# A nanobody against a nucleotidyltransferase-domain protein: how the interface responds to edits

## The starting design and how it sits

The target is a polymerase nucleotidyl transferase domain-containing protein from an unclassified Bacteroidota bacterium; the sequence used may be one domain of a longer protein. The binder is a nanobody of 113 residues, numbered here sequentially along the chain rather than by an antibody scheme.

Target sequence: MRIFDLIVILTLESKDKILNQIRTSVLEILPGSEIILFGSRARNDADDSSDYDLLIILNSSLHSAERLKFQALIRKKLAVQNILADIIVQSRSDIELKKNLPGHIVRSALKEGVSV

Starting nanobody: QVQLQESGGGLVQPGGSLRLSCAASGTNVSLYAMGWYRQAPGKERELVASIRSPYNINYAESVEGRFTISRDNVKNTLYLQMNSLKPEDTAMYYCRDEFHDSWGQGTQVTVSS

Here is the predicted structure of the unmutated complex.
């Protein structure tokens, strides 16, 4: 096995571990949610200092206070694991309203995002 | 270790339909970017369809409107529904896990009268 091959393998394993930590952490707080990674990490143009931009989609509607509470809880849980994340929690009905709004972050997140 | 097994290819007349399946193990088709590629004799392998999320699905221009990529989390299987098939769609079709850069063995699709 060449050194280049080992570097590629170790890099993929590290990215897989971080995504699994994100998935596990989010689902512990919001079971049944969908998780979309967007931004520079989804485009593969991030450096190691870039935040993970996460759109979390729920089937249930949330009041603004509940949404902010879950965003803070998830961000804190990830920070303990040295994962810096920007969290946007939206209901599926919010997604339907916002996905076609020009300039809205939800539209951008859905167009470039990858499942986590 | 990711393993991908394609099936559902075959011989079909122009205008016909086929549904390709890609059974996966060692990965999760709903949690990682997945794609279908094809390679015709003497040609380079080309992207046919990709699904990065339920909201980020892309098709090659030549198949848009005729093919549909989808995935089944319960069966851990990626699908390609191929409608209105043309002789130009004749190729070996491959499933790919984009994140792990893993390929299946391929399934042959032949569209001919």
């Amino acid at each position: 096995m060449r050194i280049f091959d080992l570097i590629v393998i170790l890099t993929l394993e590290s990215k897989d571990k971080i995504l699994n930590q994100i998935r596990t952490s989010v689902l512990e707080i919001l079971p049944g949610s969908e998780i979309i990674l967007f931004g520079s990490r989804a485009r593969n143009d991030a450096d190691d200092s870039s935040d993970y931009d996460l759109l979390i989609i729920l089937n249930s509607s949330l009041h603004s206070a509940e949404r902010l509470k879950f965003q803070a809880l998830i961000r804190k849980k990830l920070a303990v694991q040295n994962i810096l994340a920007d969290i946007i929690v939206q209901s599926r009905s919010d997604i339907e309203l916002k996905k076609n709004l020009p300039g809205h972050i939800v539209r951008s997140a859905l167009k470039e995002g990858v499942s986590v | 270790q990711v393993q991908l097994q394609e099936s559902g290819g075959g011989l079909v007349q122009p205008g016909g339909s086929l549904r390709l399946s890609c059974a996966a193990s060692g990965t999760n088709v709903s949690l990682y970017a997945m794609g279908w590629y094809r390679q015709a004799p003497g040609k380079e392998r080309e992207l046919v369809a990709s699904i990065r999320s339920p909201y980020n699905i892309n098709y090659a221009e030549s198949v848009e409107g005729r093919f549909t990529i989808s995935r089944d989390n319960v069966k851990n299987t990626l699908y390609l529904q191929m409608n209105s098939l043309k002789p130009e769609d004749t190729a070996m079709y491959y499933c790919r896990d984009e994140f792990h850069d893993s390929w299946g063995q391929g399934t042959q699709v032949t569209v001919s009268s």

Everything below is computed: the structures are models, and "better" or "worse" reflects a predicted interface ranking, not a measured affinity. Whether any of these designs binds in reality is unknown.

In the model, the nanobody sits where three parts of the target meet: a helix carrying L12, K15, D16, L19 and R23; strands contributing E34, I36 and I57; and the C-terminal tail from L110 to V116. CDR2 does most of the work. R52 packs against the target's V114, hydrogen-bonds to the backbone of A42 and pairs backbone to backbone with S115. S53 also touches V114. Y55 lies among E34, I36, I57 and L110, with hydrogen bonds to E34 and R92, and N56 bonds to the backbone of K111 and G113. In CDR1, L31 rests on R23 and V116 while Y32 hydrogen-bonds to D16. In CDR3, F99 covers K15, D16 and L19. Framework residue R71 reaches S115.

Each step edits the template, meaning the best design so far.

## CDR1 and CDR2 at the C-terminal tail

The first step makes two edits in CDR2, R52H and N56E. Our model estimates that the pair weakens binding, so the template is unchanged. R52 and N56 both address the tail in the template, through V114 and S115 and through the backbone of K111 and G113. With H52 and E56 the model no longer settles on a reliable placement, so no replacement contacts can be read. Histidine is shorter than arginine and usually carries less charge, and glutamate puts a negative charge where there was a neutral amide. Either could plausibly hurt, and the step doesn't separate them.

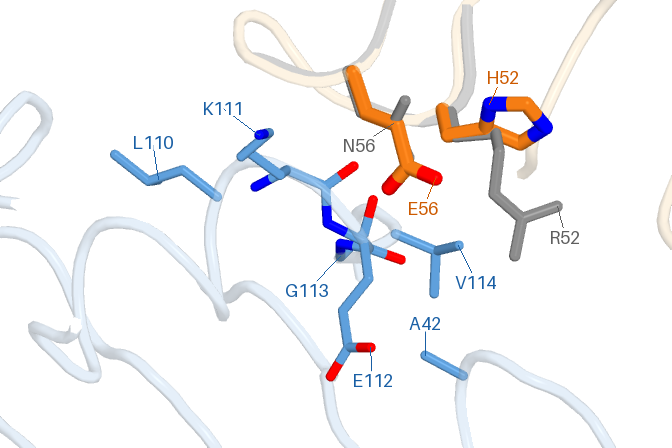
R52H and N56E laid onto the earlier design's pose, near target residues A42, L110, K111, E112, G113 and V114, with the old side chains gray, the new ones orange and the target blue. Here and below, any dashes link polar atoms that lie close in one sampled model; only those that persist from model to model count as bonds in the text.

The next step pairs L31I in CDR1 with Y55G in CDR2. As a result of the two edits, predicted affinity toward the target is lost, and the template stands. L31 touches R23 and V116, and isoleucine is a close relative of leucine. Y55G is more drastic: glycine has no side chain to replace a tyrosine that packs on E34, I36, I57 and L110. The loss of that ring is the likelier cause, but this is an inference, because the edits were made together and the variant's pose is unreliable.

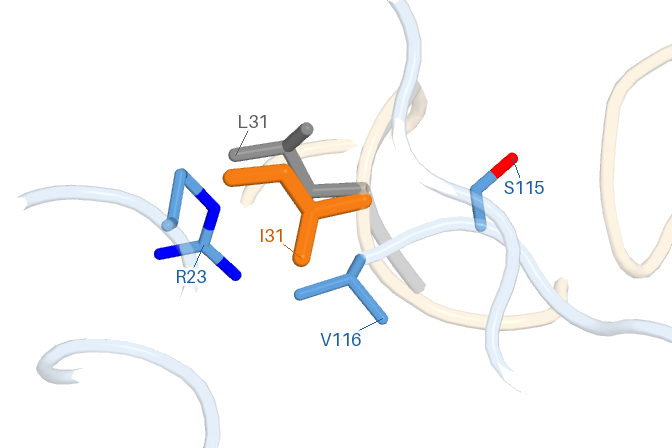
L31I laid onto the earlier design's pose, near target residues R23, S115 and V116.

S53N is a single edit in the middle of CDR2. Against the target, the S53N variant is predicted to perform better than the template, and it becomes the new template. S53 only packs against V114. N53 instead packs on I36, and its side chain hydrogen-bonds to the backbone of L110 and G113. The likely benefit is that asparagine's amide is polar at both ends and can satisfy backbone groups that serine's small hydroxyl leaves alone. The neighbors shift too: R52 now bonds to the backbone of E112 rather than A42, P54 packs on E34, and Y32 gains a backbone pairing with S115. Y55 gives up its hydrogen bond to E34 and its contact with I36.

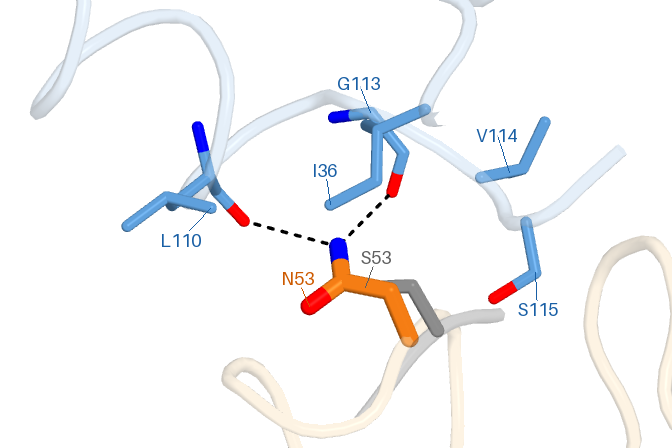
S53N with target residues I36, L110, G113, V114 and S115.

## Positions 52, 32 and 99: one from each loop

R52T returns to CDR2, now in the N53 background. It is likely a severe setback by prediction, and the template keeps R52. That arginine packs on V114, bonds to the backbone of E112 and pairs through its own backbone with S115. Threonine is much shorter and uncharged, so it probably can't cover V114 or reach E112 in the same way. The variant's pose is too uncertain to show what T52 does instead.

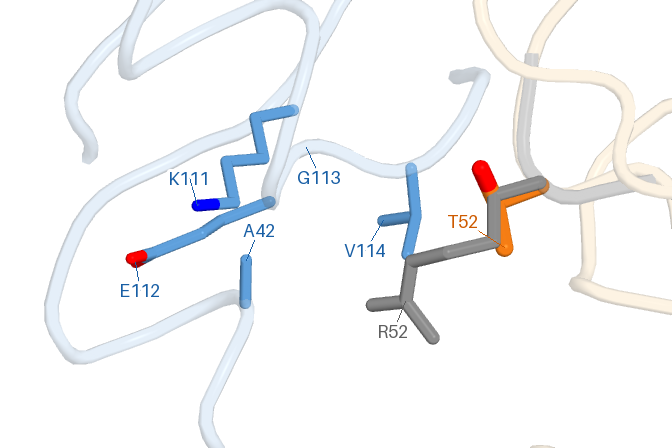
R52T with target residues A42, K111, E112, G113 and V114.

In CDR1 the edit is Y32D. In the Y32D variant, predicted recognition of the target is far poorer than in the template, which carries on unchanged. Y32 packs on L19, hydrogen-bonds to D16 and shares a backbone pairing with S115. Aspartate removes the aromatic ring and brings a negative charge close to the target's own acid, D16. Repulsion and lost packing are both reasonable inferences, though the model gives no dependable contacts for D32.

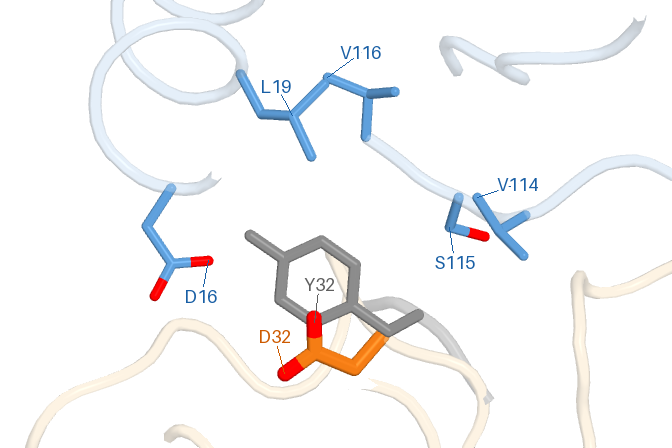
Y32D with target residues D16, L19, V114, S115 and V116.

F99E takes the same question to CDR3. With F99E tried, binding to the target drops sharply, per model, and F99 stays in the template. At this stage F99 packs only on K15. A glutamate might be expected to pair with that lysine, but D16 is next to it in sequence, and a second acid nearby is probably unwelcome. No reliable pose supports a lysine pairing.

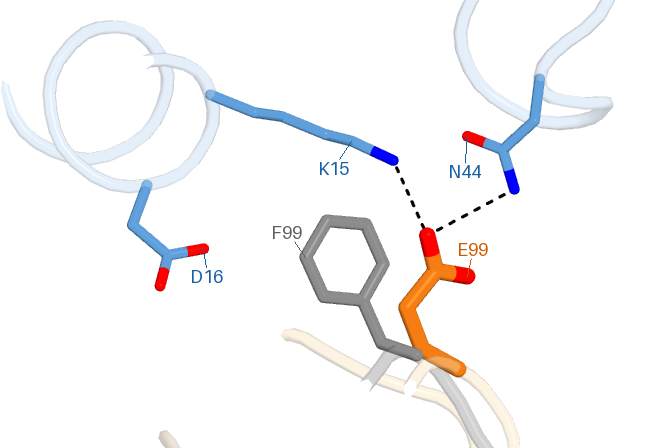
F99E with target residues K15, D16 and N44.

## The D16 helix and the tail together

This step combines R52K in CDR2 with F99R in CDR3. Our model estimates that the pair improves binding, and both edits enter the template. K52 keeps the packing on V114 and the backbone pairing with S115, and gives up only the bond to the backbone of E112. R99 does something new: it forms a salt bridge with D16 and packs on L12. A positive side chain facing the target's acid is the natural explanation, though the two edits were not tested apart. H100 now also packs on L12, and Y32 touches V116 while losing its hydrogen bond to D16.

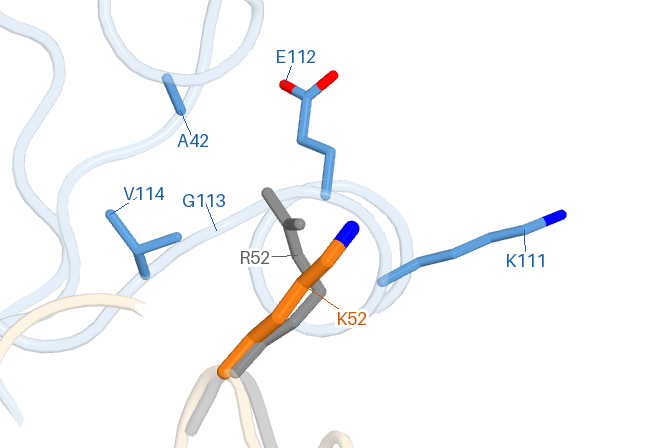
R52K with target residues A42, K111, E112, G113 and V114.

Y32F removes just the hydroxyl from the CDR1 tyrosine. As a result of Y32F, predicted affinity is neither gained nor lost, and the template keeps Y32. The contacts agree with that outcome: F32 packs on L19 and V116 and keeps the backbone pairing with S115, just as Y32 does. Since Y32 no longer hydrogen-bonds to D16 in this template, the hydroxyl probably has little left to contribute.

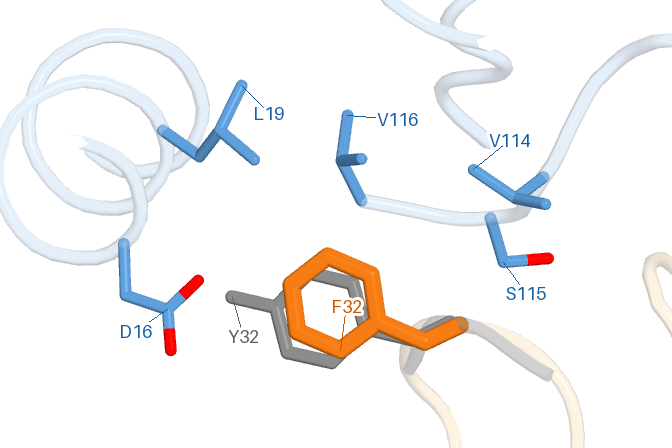
Y32F with target residues D16, L19, V114, S115 and V116.

## The center of CDR2

K52I and N56M are made together. Against the target, the double variant is predicted to perform far worse than the template, so K52 and N56 remain. K52 packs on V114, and the side chain of N56 bonds to the backbone of L110 and K111. Methionine can't offer those polar bonds, and isoleucine is shorter than lysine and uncharged. The loss of polar contacts at 56 is a sensible suspect, but the pair can't be divided, and the pose is unreliable.

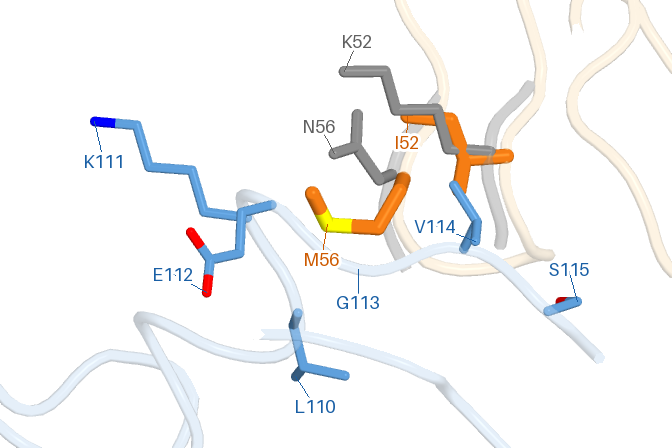
N56M and K52I laid onto the earlier design's pose, near target residues L110, K111, E112, G113, V114 and S115.

N53K and N56D change two asparagines that both serve the tail's backbone. The pair is likely a severe setback by prediction, and the template is kept. N53 packs on I36 and bonds to the backbone of L110 and G113, while N56 bonds to that of L110 and K111. Lysine is longer than asparagine and charged, so it may not fit the space N53 occupies; aspartate is close to asparagine in size but negative. Which edit costs more is not known, and no trustworthy new contacts emerge.

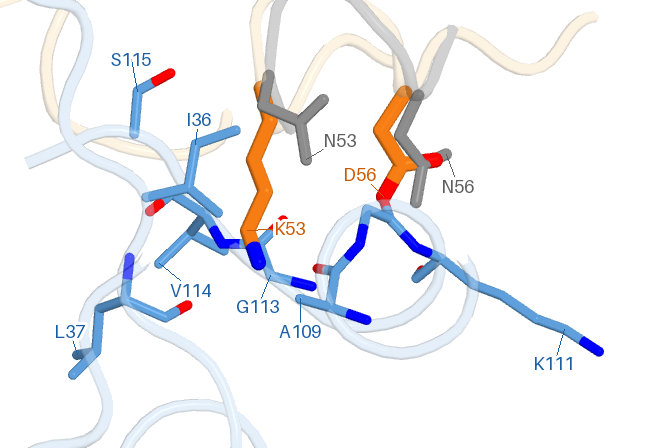
N53K and N56D laid onto the earlier design's pose, near target residues I36, L37, A109, L110, K111, G113, V114 and S115.

N53S and R99F are tried together, restoring the starting residues at both positions while K52 stays. In this variant, predicted recognition of the target is far poorer than in the template, which is retained. Here the contacts are readable. S53 touches V114 and S115 but loses I36 and the bonds to the backbone of L110 and G113. F99 packs on K15 and L19 but has no salt bridge to D16. Y32 recovers its hydrogen bond to D16, yet loses its backbone pairing with S115. The step fits the idea that N53 and R99 both matter, without saying how much each contributes.

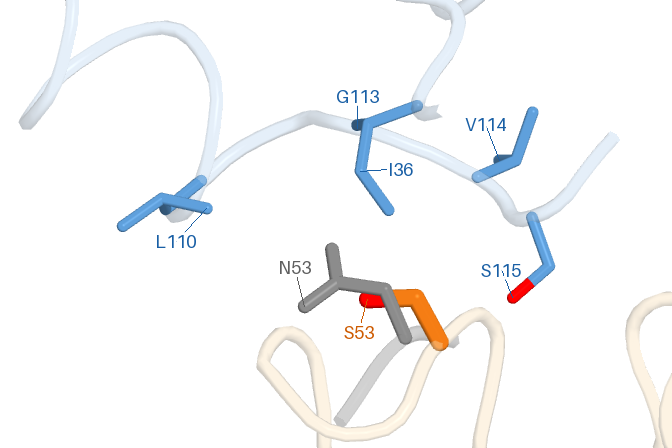
N53S with target residues I36, L110, G113, V114 and S115.

## CDR1, Y55 and the tip of CDR3

L31M is a single edit in CDR1. With L31M tried, binding to the target rises, per model, and M31 joins the template. L31 packs on R23 and V116; M31 keeps both and adds L19. Methionine is longer and more flexible than leucine, which probably lets it cover more of the greasy surface here. R71 also regains its hydrogen bond to S115, while Y32 loses its contact with V116.

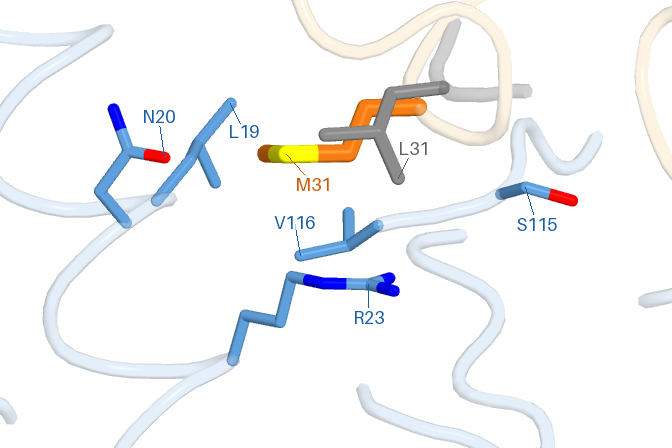
L31M with target residues L19, N20, R23, S115 and V116.

Y55V trims the large aromatic of CDR2 to a small aliphatic. Our model estimates that Y55V greatly weakens binding, so Y55 stays. In the current template Y55 packs on I57, I95 and L110; V55 reaches only L110. Valine is hydrophobic too, so the likely problem is size: it is too small to span all three. K52 also loses its packing on V114.

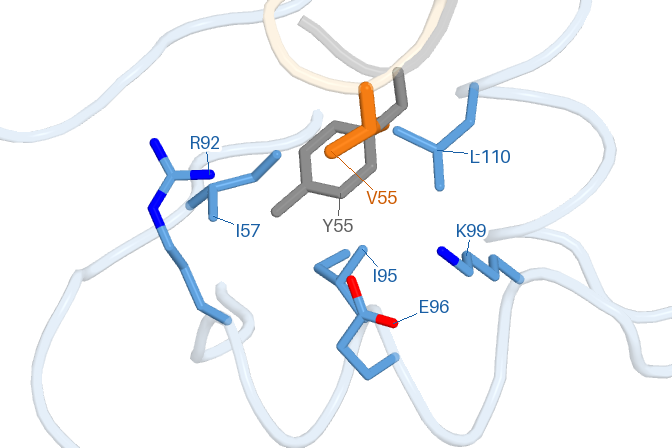
Y55V with target residues I57, R92, I95, E96, K99 and L110.

R99P tests CDR3 again. As a result of R99P, predicted affinity toward the target is heavily lost, and R99 is kept. The arginine bridges to D16 and packs on L12. Proline has no charge to offer D16, and it also stiffens the backbone, which may disturb the loop. The model finds no dependable arrangement for the variant.

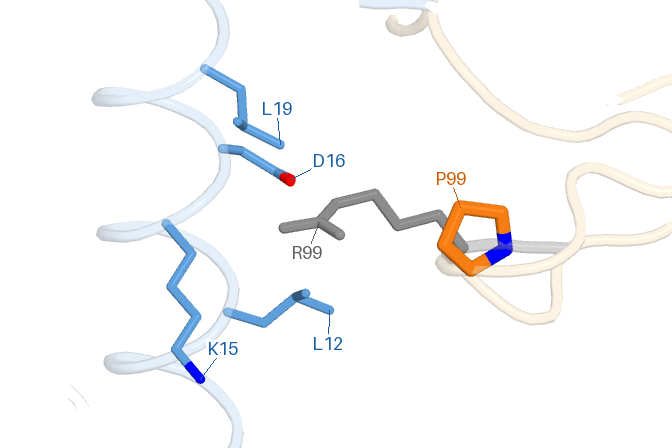
R99P laid onto the earlier design's pose, near target residues L12, K15, D16 and L19.

Y32M replaces the CDR1 aromatic with a flexible hydrophobic chain. Against the target, the Y32M variant is predicted to perform far worse than the template, where Y32 remains. Y32 packs on L19 and pairs with the backbone of S115, whereas M32 has only a marginal contact with S115. Methionine is greasy and fairly long, so hydrophobicity alone does not seem to be enough. The flat, rigid ring shared by tyrosine and phenylalanine is probably what suits this spot.

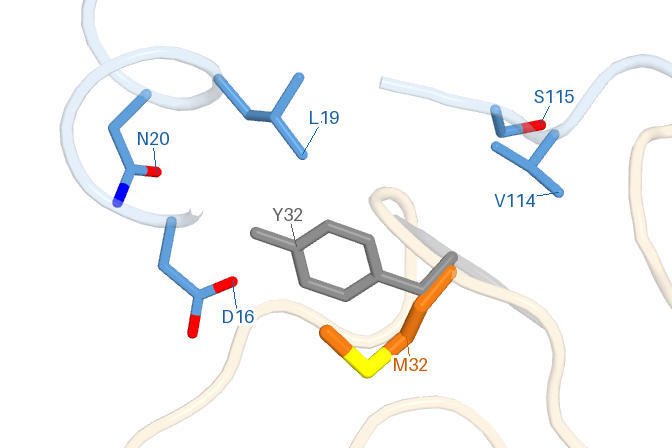
Y32M with target residues D16, L19, N20, V114 and S115.

## The CDR2 loop from 52 to 55

K52W and P54V are made together. The pair is likely a setback by prediction, and the template keeps K52 and P54. V54 still packs on E34, as P54 does. W52 keeps its backbone bonding to S115, but its side chain no longer packs on V114. The bulky, rigid ring may fit poorly where lysine's slim chain lies, although the contacts alone don't fully explain the result, and the edits aren't separated.

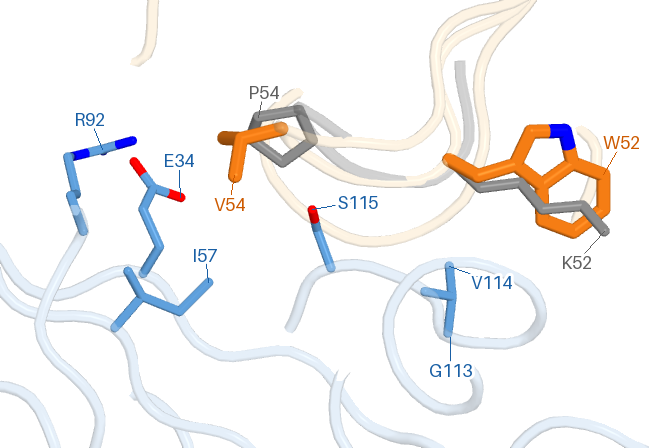
K52W and P54V with target residues E34, I57, R92, G113, V114 and S115.

N53R is a single edit at the CDR2 asparagine. In the N53R variant, predicted recognition of the target is far poorer than in the template, and N53 stays. The asparagine sits against I36 and bonds to the backbone of L110 and G113. Arginine is much larger and charged, so it probably can't occupy the same space. No reliable pose shows where it goes.

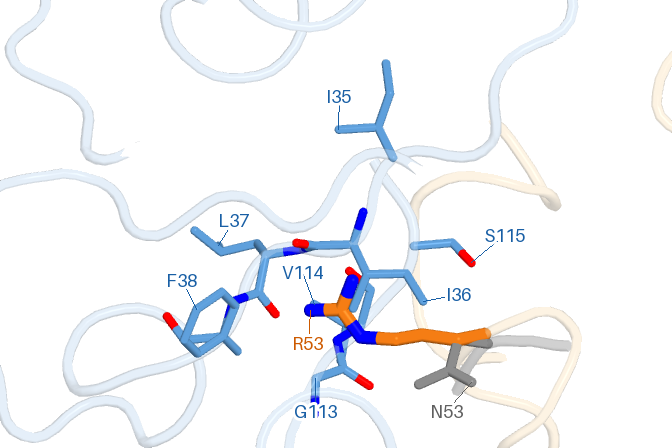
N53R laid onto the earlier design's pose, near target residues I35, I36, L37, F38, G113, V114 and S115.

P54D and Y55G are paired next. With both tried, binding to the target drops sharply, per model, and the template is unchanged. P54 packs on E34, so an aspartate there would place one acid near another. Y55G strips away the ring that covers I57, I95 and L110. Both changes look unfavorable, but their shares can't be told apart, and the pose is unreliable.

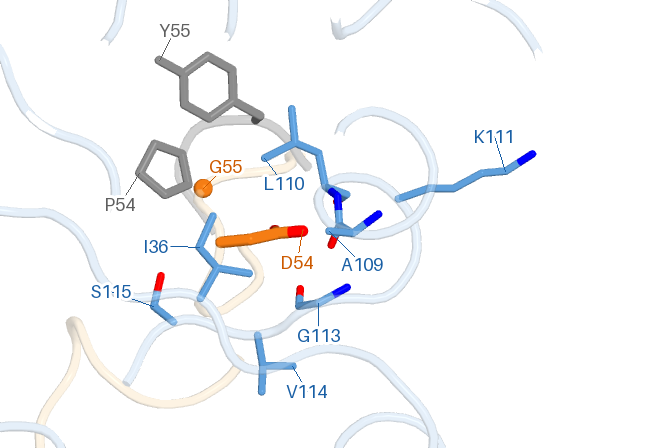
Y55G and P54D laid onto the earlier design's pose, near target residues I36, A109, L110, K111, G113, V114 and S115.

N53Q keeps the amide and lengthens the side chain by one carbon. Our model estimates that N53Q greatly weakens binding, so N53 holds its place. Glutamine can make the same kinds of hydrogen bond as asparagine, which points to length: the extra carbon probably spoils the fit against I36 and the backbone of L110 and G113. The variant's own contacts are too uncertain to confirm this.

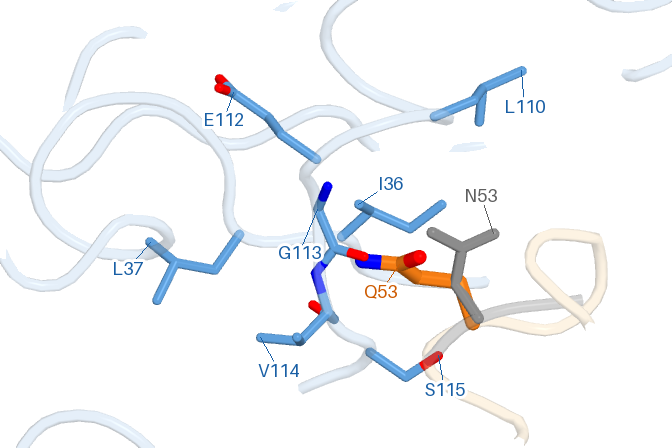
N53Q laid onto the earlier design's pose, near target residues I36, L37, L110, E112, G113, V114 and S115.

## The best design

The best design is the template reached with L31M. It carries L31M, R52K, S53N and F99R relative to the start, and is predicted to be far better than the starting nanobody.

Final nanobody: QVQLQESGGGLVQPGGSLRLSCAASGTNVSMYAMGWYRQAPGKERELVASIKNPYNINYAESVEGRFTISRDNVKNTLYLQMNSLKPEDTAMYYCRDERHDSWGQGTQVTVSS

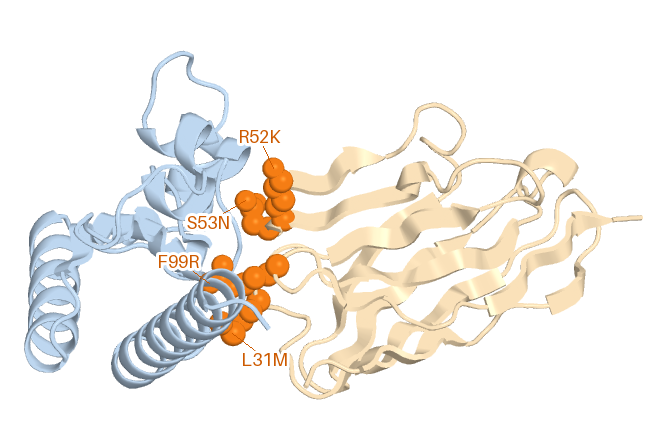
The whole final complex, with the target in pale blue, the binder in pale orange and the side chains that differ from the start shown as orange spheres.

## What this target wants from a binder

The predictions favor a binder that grips the C-terminal tail with CDR2 while CDR1 and CDR3 hold the helix around D16.

Binder position 53 is the most exacting. Asparagine is favored, packing on I36 and bonding to the backbone of L110 and G113. Arginine and glutamine each fail badly on their own in the model, so longer side chains are best avoided, even one that keeps the amide. Serine is predicted to be weaker than asparagine in the starting background.

Position 55 wants a large aromatic to cover I57, I95 and L110. Valine alone is predicted to be far worse; glycine appears only alongside other edits, but both of those pairs lose. Position 32 wants an aromatic ring against L19, with or without the hydroxyl, and neither an acid nor a flexible chain substitutes for it. Position 31 favors a long, flexible hydrophobic such as methionine across L19, R23 and V116.

Position 99 favors a positive charge facing D16. Glutamate and proline are each predicted to be far worse than the residue they replace. The case for arginine is good but not isolated, since it arrives with R52K and leaves with N53S.

Position 52 favors a long, basic side chain over V114, beside the backbone pairing with S115. Threonine fails alone; histidine, isoleucine and tryptophan lose only in company, so their individual costs are unknown. Lysine is well tolerated in place of arginine, but whether it is better remains open.

At position 56, asparagine bonds to the tail's backbone, and every pair that replaces it loses. That supports keeping it without proving the point. Proline at 54 rests on E34, and its replacements were likewise never tested alone, though an acid there looks unwise on charge grounds.